The target is a CULT domain-containing protein from Bacteria: MSSTITTTRTARVDRTPLLLREPRSSGGAGLPDTAPGDETEVKDAAPLVCRRCRTVITGRDQAIVVNDAHLHAFFNPAGVVYEIRCFRQAPGCFIHGRPTTEFTWFNGYSWQFCLCSTCMTHLGWFFSAADFSFYGLIGNRLDAG

The starting binder is an antibody Fv, a heavy and a light variable domain: VH: DVQLQESGPSLVKPSQTLSLTCSVTGDSITNQAWSWIRKFPGNRLEYMGYVTINGRAFYNPSLKSRISITRDTSKNQYYLDLNSVTTEDTATYYCANFSQEYWGQGTLVTVSA VL: DIVLTQSPATLSVTPGNSVSLSCRASQSLILFLHWYQQKSHESPRLLIKYLFQRVSGIPSRFRGRGRGTRFRLSINSVETEDFGMYFCQQTYNFPFTFGGGTKLEIK

Predicted starting complex, target first:
């Protein structure tokens, strides 16, 4: 994780995603979902894939806002810029390592590496706090699926 | 076109190790991740595990560390070892790529005394 | 582990009619649900990946739909080659799991 933060919106922890509607149905409640039209479901759930191996990582409908932005730019100690995008869920990621707050870009969050589950390419980080978590994924390591 | 073929014994005694080979042609084994899946009598499918592009393996916890998936890139093959088998391991075993678009033909392995 | 429940266990249909096969998940899968066909003495054949995406070579009469925890595979105007077993599979959370299958048979 970078020790340098050059573009930080606020220091406040944003624990509420800004998705306009619930991103998942109430599966635990046993209520039936209405099947949406095919074209609408494809557009809303359009996949994002690992640039290297094309493994599906997440869907576009998982995009969220954290600390007042979906897109963040951060630097690491070597001056490498990471443009990251925030997602609620990313099932195509393998989370690696023990959580740590060292050099975290999001105050109040621990982080772990996120790797592609099939090719192990570094795709970003999993950020976790007591009552909220999200994925910060490196934008130029994902493609439209 | 990618092709996969399972090979190995069709009969294994209880407590022995079941060892299967998947031979891959049409692509290098280092270009994708590869899986083992089995189908029990009664049409129940179980995902056993997979090996990643860099050789790391992930295993279904239900197999309780009895399982090993390895590969030999010089032979373009990957392998399943399942230790301490019982009659409940009787199944048709399939190799497949990770996206499961390409499957081997399957090999029936019977575990019997 | 995520449980997938397929219904009905057996579905009898006259060729030419349309059917819908059900798969219910124990939790939301986002887009990480897939459909397979397996005919007698054959390997499973991937039909639909990621809810809606027909695999190359799969006829357009096969359509996937659903969201959340409830998913369906539709087959419009069933043909004689369509009879066999159908399975759903989730790849949302490892270990990946399959449904128990639906047998599609001639009425």
């Amino acid at each position: 994780m970078s020790s340098t933060i050059t573009t930080t919106r606020t220091a406040r922890v944003d624990r509420t995603p800004l998705l306009l509607r619930e991103p998942r149905s109430s599966g635990g409640a046993g209520l039936p979902d209405t099947a949406p039209g095919d074209e609408t479901e494809v557009k809303d759930a359009a996949p994002l894939v690992c640039r290297r191996c094309r493994t599906v990582i997440t869907g576009r409908d998982q995009a969220i806002v954290v600390n007042d932005a979906h897109l963040h730019a951060f630097f690491n100690p070597a001056g490498v810029v990471y443009e990251i995008r925030c997602f609620r869920q990313a099932p195509g990621c393998f989370i690696h390592g023990r959580p740590t707050t060292e050099f975290t870009w999001f105050n109040g969050y621990s982080w772990q590496f996120c790797l592609c589950s099939t090719c192990m390419t570094h795709l970003g980080w999993f950020f976790s706090a007591a009552d909220f978590s999200f994925y910060g994924l490196i934008g130029n390591r994902l493609d439209a699926g | 076109d990618v092709q996969l073929q399972e090979s190995g014994p069709s009969l294994v005694k209880p407590s022995q190790t079941l060892s299967l080979t998947c031979s891959v042609t049409g692509d290098s084994i280092t270009n994708q991740a590869w899986s083992w899946i089995r189908k029990f009598p009664g049409n129940r499918l179980e995902y056993m595990g997979y090996v990643t592009i860099n050789g790391r393996a992930f295993y279904n916890p239900s197999l309780k560390s009895r399982i090993s998936i390895t590969r030999d890139t010089s032979k373009n093959q990957y392998y399943l070892d399942l230790n301490s088998v019982t009659t409940e391991d009787t199944a048709t075993y399939y190799c497949a790529n990770f996206s499961q678009e390409y499957w081997g033909q399957g090999t029936l392995v019977t575990v019997s005394a | 582990d995520i449980v997938l429940t397929q219904s009905p266990a057996t579905l009898s249909v006259t060729p030419g009619n349309s059917v819908s096969l059900s798969c219910r998940a124990s939790q939301s899968l986002i887009l990480f649900l897939h459909w397979y066909q397996q005919k007698s003495h054959e390997s499973p054949r991937l039909l639909i990946k990621y809810l809606f995406q027909r695999v190359s070579g799969i006829p357009s009469r096969f359509r996937g739909r659903g969201r959340g925890t409830r998913f369906r595979l539709s087959i419009n105007s069933v043909e004689t080659e369509d009879f066999g077993m159908y399975f759903c599979q989730q790849t949302y959370n490892f270990p990946f799991t399959f449904g128990g299958g639906t047998k599609l048979e001639i009425k």

Where does this antibody sit, and on what? Residues are counted sequentially along each chain, with H: and L: marking the binder's heavy and light chains; residues without a prefix belong to the target. The heavy chain covers a strip around Ser117 to Met120, plus Phe94. There the side chain of H:Tyr50 hydrogen-bonds to the backbone of Ser117, the backbone of H:Ile53 pairs with that of Thr118, and H:Phe98 packs on Thr118. The light chain covers a greasier patch of Ala45, Pro47, Val56 and Pro91, edged by Glu41, Gln62 and Gln89. Structures and outcomes alike are computed: each verdict on binding is a prediction read from a modelled interface, not a measurement.

### H:53 and L:32

What if valine stands in place of H:Ile53 and isoleucine in place of L:Phe32? H:Ile53 pairs with Thr118 through its backbone and packs on Cys119; L:Phe32 packs on Val56 and Pro91. Claim: this mutant and the best design so far, here the starting one, bind the target about equally. True or false?

False; the mutant is predicted to bind worse, and the starting design stays. The model finds no reliable placement for either new residue. Both are smaller than what they replace, so lost packing may contribute, but the two effects can't be separated.

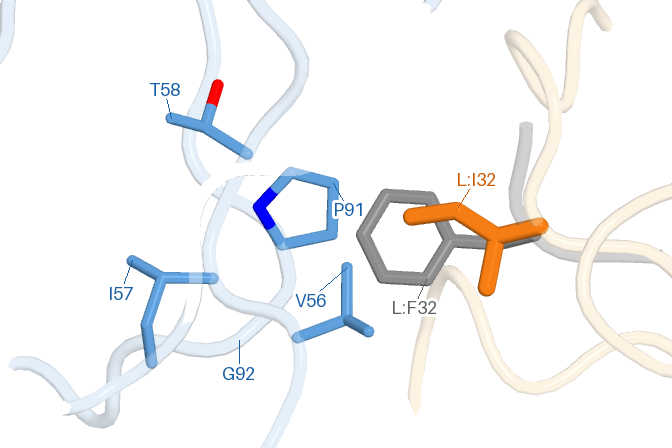
Isoleucine in place of L:Phe32, laid onto the earlier pose, near Val56 and Pro91; old side chain gray, new one orange, target residues blue. Here and below, any dashes link polar atoms that lie close in one sampled model; the text counts only contacts that most of the models share.

### H:52 and L:28

What if tryptophan stands in place of H:Thr52 and glutamate in place of L:Ser28? H:Thr52 packs on Thr118 and Met120, while L:Ser28 has no steady contact with the target. How should this mutant be ranked against the best design so far?

Below it, by prediction, so the starting design is kept. Neither new side chain settles into a trustworthy position. Tryptophan is far bulkier than threonine and may crowd this spot, though the glutamate could share the blame.

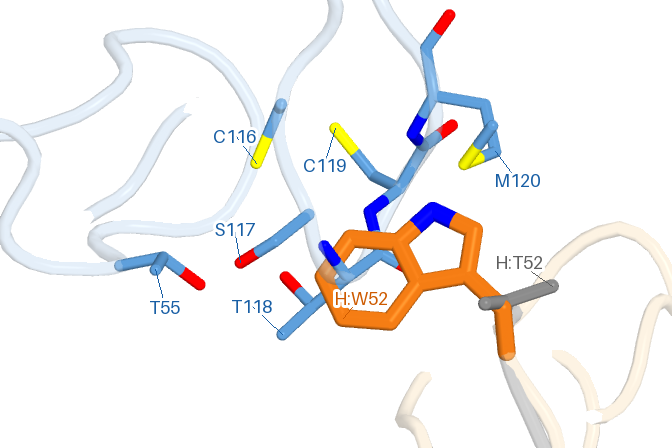
Tryptophan in place of H:Thr52, laid onto the earlier pose, near Thr118 and Met120.

### H:52, H:98, L:31 and L:50

Now four substitutions: histidine in place of H:Thr52, leucine in place of H:Phe98, serine in place of L:Leu31 and phenylalanine in place of L:Tyr50. The old residues pack, in turn, on Thr118 and Met120, on Thr118, on Ala45 and Pro47, and on Val56. Is this a worse binder than the best design so far?

Yes, it is predicted to bind worse, and nothing is carried forward. The new contacts can't be read with confidence. One plausible cost is serine, small and polar, facing the greasy Ala45 and Pro47, but no single substitution can be singled out.

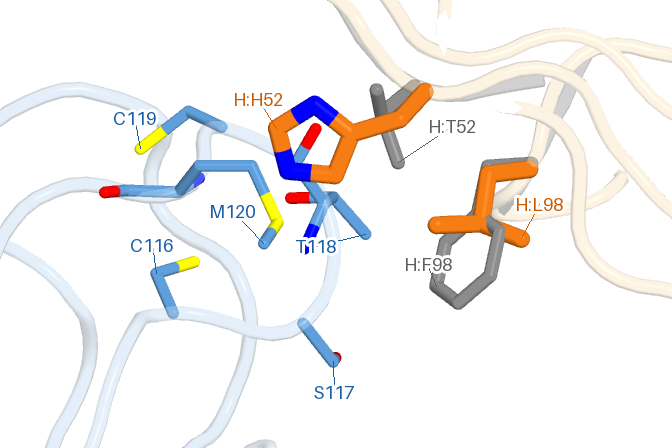
Histidine in place of H:Thr52 and leucine in place of H:Phe98, laid onto the earlier pose, near Ser117, Thr118 and Met120.

### H:52, H:53, H:54 and L:92

What of glycine in place of H:Thr52, valine in place of H:Ile53, glutamine in place of H:Asn54 and phenylalanine in place of L:Tyr92? H:Thr52 packs on Thr118 and Met120, H:Ile53 holds Thr118 and Cys119, H:Asn54 packs on Met120, and L:Tyr92 hydrogen-bonds to Gln89 and packs on Pro91. It would be good to know: does this mutant gain or lose affinity?

It loses affinity, according to the prediction, and the starting design remains the best. None of the four new residues has a dependable modelled position. Glycine has no side chain with which to replace threonine's packing, which may be part of the loss.

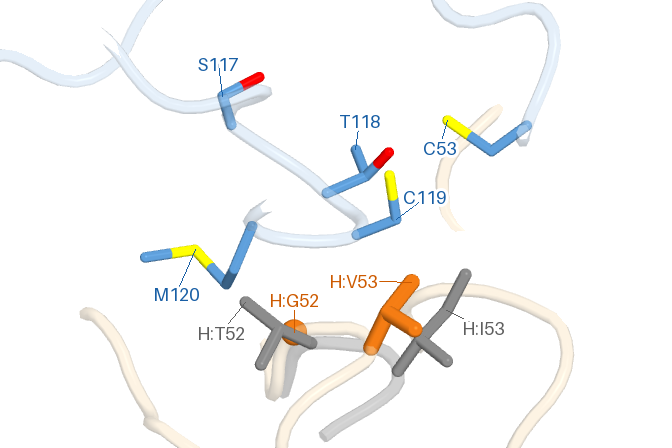
Glycine in place of H:Thr52 and valine in place of H:Ile53, laid onto the earlier pose, near Thr118, Cys119 and Met120.

### H:98

What if tyrosine alone stands in place of H:Phe98, which packs on Thr118? Claim: the mutant and the best design so far bind about equally. True or false?

False; the mutant is predicted to bind far better, and becomes the best design so far. Tyrosine still packs on Thr118, the pose shifts, and H:Ile53 now packs on Thr118 too. Tyrosine keeps the aromatic ring and adds a polar hydroxyl, which may suit this polar stretch.

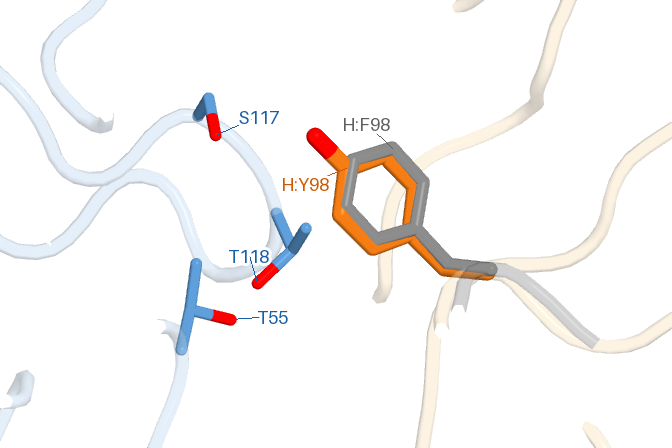
Tyrosine in place of H:Phe98, near Ser117 and Thr118.

### H:98 again

And isoleucine in place of that new H:Tyr98, which packs on Thr118? How should this mutant be ranked against the best design so far?

Far below it, by prediction; H:Tyr98 stays. Isoleucine also packs on Thr118, but the pose shifts and H:Ala33 loses its own contact there. Isoleucine has neither ring nor hydroxyl, a likely reason for the drop, since this is the only substitution.

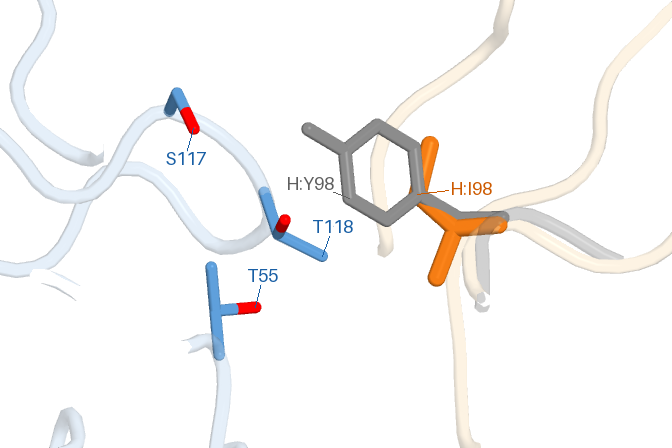
Isoleucine in place of H:Tyr98, near Ser117 and Thr118.

### H:53

What if methionine stands in place of H:Ile53, whose backbone pairs with Thr118 and whose side chain packs on Thr118 and Cys119? Is the mutant a worse binder than the best design so far?

No, it is predicted to bind better, and H:Met53 is carried forward. The backbone hydrogen bond survives and the side chain packs on Cys119. These contacts are no richer than before, so they don't explain the gain.

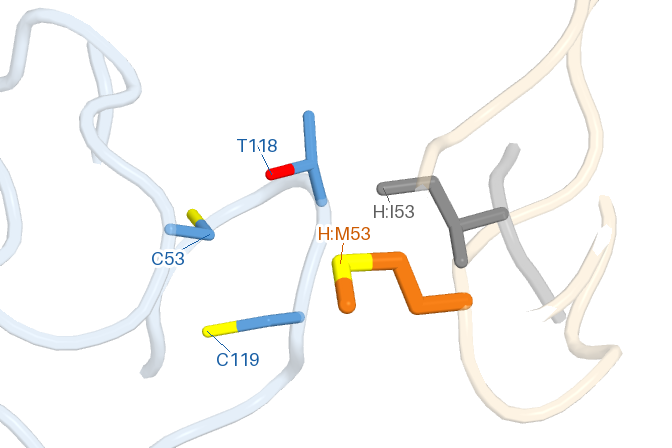
Methionine in place of H:Ile53, near Cys53, Thr118 and Cys119.

### H:56 and L:92

What if tryptophan stands in place of H:Arg56, which packs on Phe94, and phenylalanine in place of L:Tyr92, which hydrogen-bonds to Gln89 and packs on Pro91? Does the mutant lose or gain affinity?

It gains affinity, the prediction says, and both substitutions are kept. H:Trp56 now packs on Phe94, His96 and Met120. L:Phe92 gives up the hydrogen bond but packs on Gln89 and Pro91. The broad aromatic surface of tryptophan probably helps, though the two changes are untested apart.

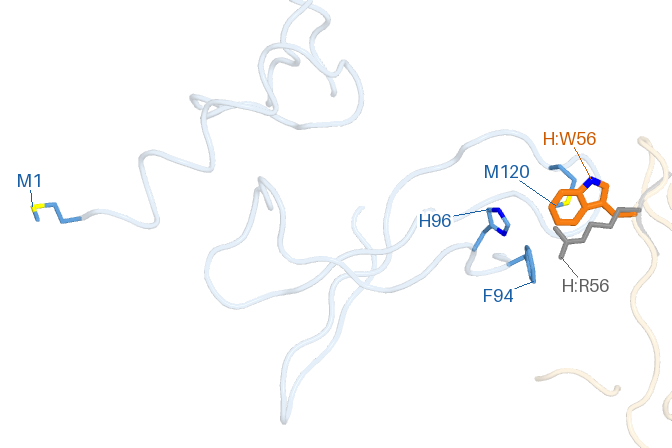
Tryptophan in place of H:Arg56, near Phe94, His96 and Met120.

### H:53, H:56, L:31 and L:51

Consider arginine in place of both H:Met53 and H:Trp56, methionine in place of L:Leu31 and alanine in place of L:Leu51. H:Met53 packs on Cys53, Thr118 and Cys119 and keeps its backbone bond; H:Trp56 packs on Phe94, His96 and Met120; L:Leu31 touches Ala45 and Pro47; L:Leu51 touches Val42. Claim: this mutant and the best design so far bind about equally. True or false?

False; the mutant is predicted to bind worse, and is dropped. H:Arg53 keeps the backbone bond but lies close to the target's Arg52, a like charge that may repel it. H:Arg56 reaches only Phe94, L:Met31 only Pro47, and L:Ala51 nothing steady. L:Arg67 gains a salt bridge with Asp61, which doesn't rescue the whole.

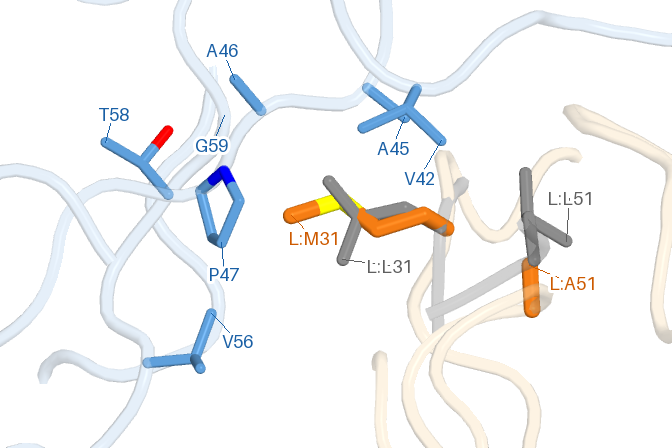
Methionine in place of L:Leu31 and alanine in place of L:Leu51, near Val42, Ala45 and Pro47.

### H:50 and L:32

What if methionine stands in place of H:Tyr50, whose side chain bonds to the backbone of Ser117, and tyrosine in place of L:Phe32, which packs on Val56, Thr58 and Pro91? How should this mutant be ranked against the best design so far?

Far below it, by prediction, so neither is adopted. The model places neither residue convincingly. Methionine lacks the hydroxyl of tyrosine, so losing the bond to Ser117 is a likely cost, but L:Tyr32 may add to it.

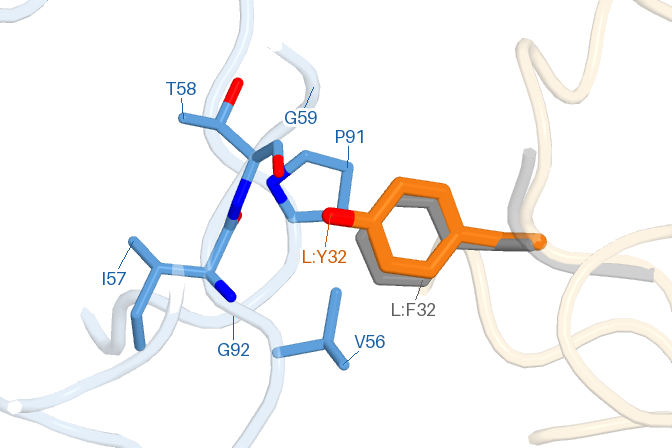
Tyrosine in place of L:Phe32, laid onto the earlier pose, near Val56, Thr58 and Pro91.

### H:56 and H:98

What if arginine returns in place of H:Trp56 and phenylalanine in place of H:Tyr98? The first packs on Phe94, His96 and Met120, the second on Thr118. Is this a worse binder than the best design so far?

Yes, it is predicted to bind worse, and both aromatic residues stay. H:Arg56 touches only Phe94, while H:Phe98 still packs on Thr118. L:Arg67 gains a salt bridge with Glu41. Lost aromatic surface at H:56 and a lost hydroxyl at H:98 may both count.

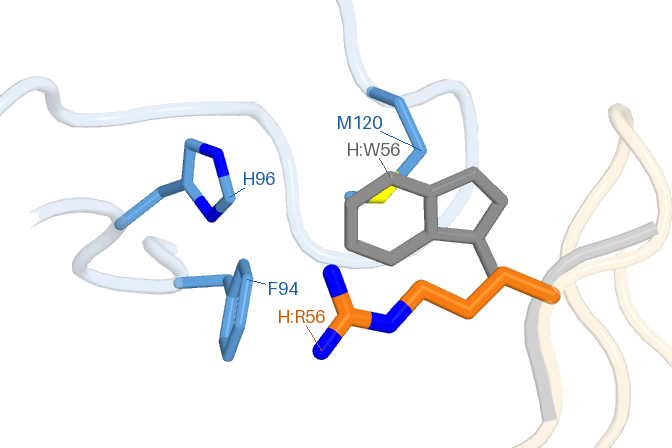
Arginine in place of H:Trp56, near Phe94, His96 and Met120.

### H:52, H:56, L:32 and L:51

What about valine in place of H:Thr52, arginine in place of H:Trp56, glycine in place of L:Phe32 and alanine in place of L:Leu51? The old residues pack on Thr118 and Met120; on Phe94, His96 and Met120; on Val56, Thr58 and Pro91; and on Val42. Does the mutant lose or gain affinity?

It loses a great deal of affinity, by prediction, and is set aside. No new contact can be trusted here. Glycine removes the whole ring at L:32, a likely cost among several that can't be separated.

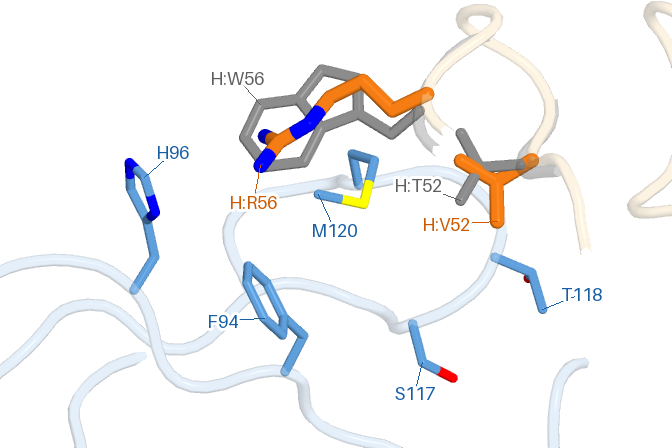
Arginine in place of H:Trp56 and valine in place of H:Thr52, laid onto the earlier pose, near Phe94, His96, Thr118 and Met120.

### H:54, L:28, L:31 and L:52

Now glutamine in place of H:Asn54, glycine in place of L:Ser28, methionine in place of L:Leu31 and glycine in place of L:Phe52. H:Asn54 packs on Met120, L:Ser28 has no steady contact, L:Leu31 packs on Ala45 and Pro47, and L:Phe52 only grazes Val42. Claim: the mutant and the best design so far bind about equally. True or false?

False; the mutant is predicted to bind better, and all four substitutions are carried forward. L:Met31 adds Gly59 to Ala45 and Pro47, and H:Gln54 still packs on Met120. L:Gly28 touches nothing steadily, L:Gly52 makes only slight contact with Val42, and L:Phe32 loses Thr58 as the pose shifts. Methionine's long, greasy side chain may help, but the gain belongs to the group.

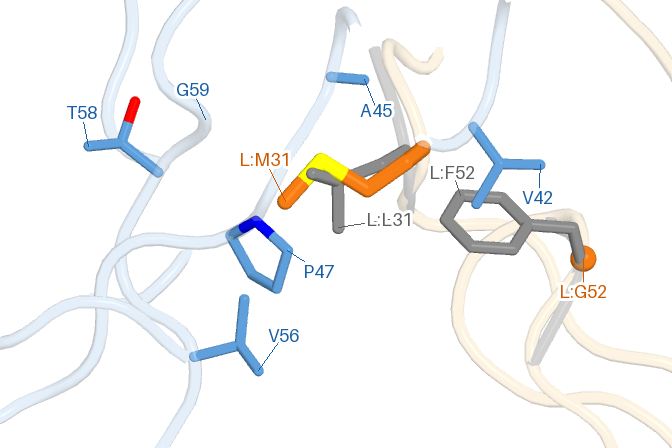
Methionine in place of L:Leu31 and glycine in place of L:Phe52, with the old binder laid onto the new pose, near Val42, Ala45, Pro47 and Gly59.

### H:98, L:32, L:50 and L:92

What if asparagine stands in place of H:Tyr98, tyrosine in place of L:Phe32, phenylalanine in place of L:Tyr50 and leucine in place of L:Phe92? The old residues pack on Thr118, on Val56 and Pro91, on Val56, and on Gln89 and Pro91. How should this mutant be ranked against the best design so far?

Far below it, by prediction, so the best design is unchanged. The modelled positions of all four are uncertain. Asparagine is polar but has no aromatic ring, a likely weakness at H:98; the other shares are unknown.

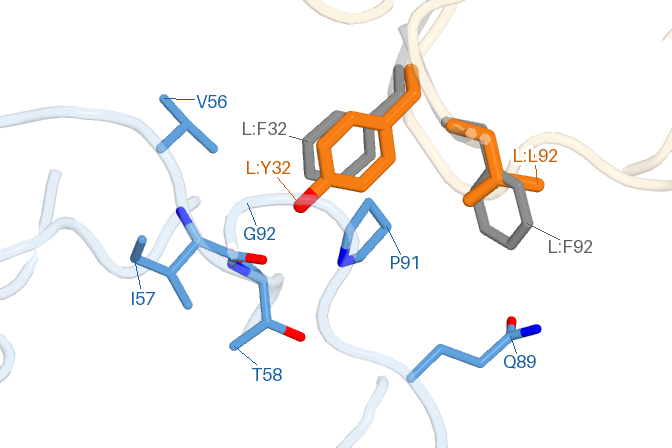
Tyrosine in place of L:Phe32 and leucine in place of L:Phe92, laid onto the earlier pose, near Val56, Gln89 and Pro91.

### H:53, H:56, H:98 and L:93

What of isoleucine in place of H:Met53, arginine in place of H:Trp56, leucine in place of H:Tyr98 and glutamine in place of L:Asn93? H:Met53 packs on Cys53, Thr118 and Cys119 and keeps its backbone bond, H:Trp56 packs on Phe94, His96 and Met120, H:Tyr98 packs on Thr118, and L:Asn93 has no steady contact. Is it a worse binder than the best design so far?

Yes, it is predicted to bind far worse, and is not kept. H:Ile53 holds the backbone bond and packs on Thr118 and Cys119, but loses Cys53. H:Arg56 keeps only Phe94, H:Leu98 still touches Thr118, and L:Gln93 finds nothing steady. H:Phe58 gains Met120 while H:Ala33 loses Thr118. Leucine's lack of both ring and hydroxyl probably contributes.

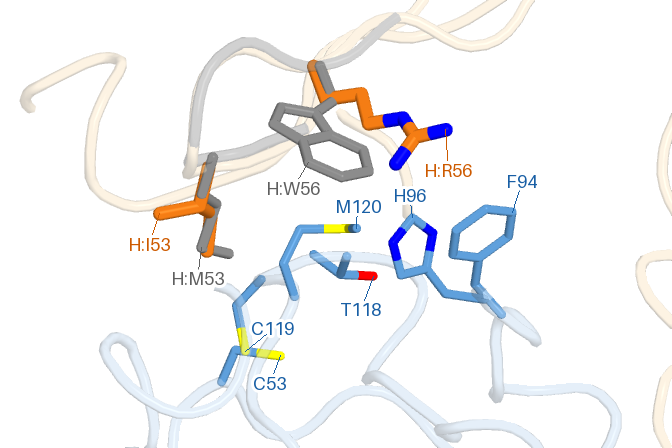
Arginine in place of H:Trp56 and isoleucine in place of H:Met53, near Cys53, Phe94, His96, Cys119 and Met120.

### What the target wants

Which design ends as the best? It is the one with H:Met53, H:Gln54, H:Trp56, H:Tyr98, L:Gly28, L:Met31, L:Gly52 and L:Phe92, predicted to bind far better than the start: VH: DVQLQESGPSLVKPSQTLSLTCSVTGDSITNQAWSWIRKFPGNRLEYMGYVTMQGWAFYNPSLKSRISITRDTSKNQYYLDLNSVTTEDTATYYCANYSQEYWGQGTLVTVSA VL: DIVLTQSPATLSVTPGNSVSLSCRASQGLIMFLHWYQQKSHESPRLLIKYLGQRVSGIPSRFRGRGRGTRFRLSINSVETEDFGMYFCQQTFNFPFTFGGGTKLEIK

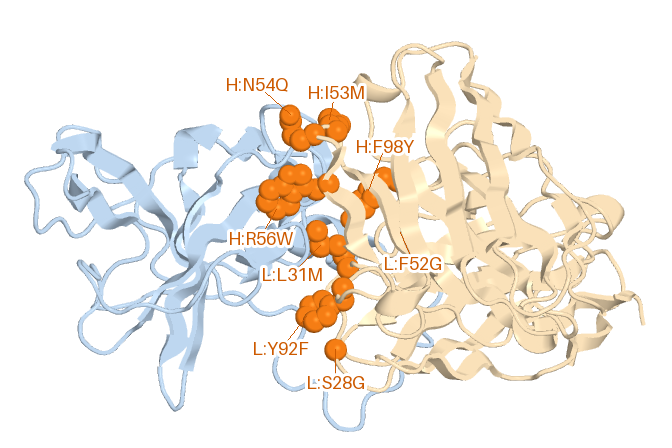
The whole final complex, target pale blue and binder pale orange, with the side chains that differ from the start as orange spheres.

What, then, do the predictions favor? The clearest lesson is at H:98, facing Thr118: tyrosine. Replacing phenylalanine with it, alone, brings a large predicted gain, and isoleucine alone brings a large loss; phenylalanine, leucine and asparagine also sit in losing groups. At H:53, methionine beats isoleucine on its own, while valine and arginine appear only in losing groups.

Elsewhere the evidence is shared among substitutions. At H:56, a broad aromatic tryptophan against Phe94, His96 and Met120 looks better than arginine, which loses in company each time it returns. H:Tyr50, with its bond to Ser117, and the small H:Thr52 seem best left alone, as does L:Phe32 against Val56 and Pro91. L:31 wants a greasy side chain against Ala45 and Pro47: methionine sits in one winning group and one losing one, serine only in a losing one. L:Phe92 is acceptable against Gln89 and Pro91, but its own effect is unknown.

What should be avoided? Predictions disfavor giving up the ring or hydroxyl at H:98, and they advise caution about positive charge at H:53, near the target's Arg52, and about trading away aromatic surface at H:56.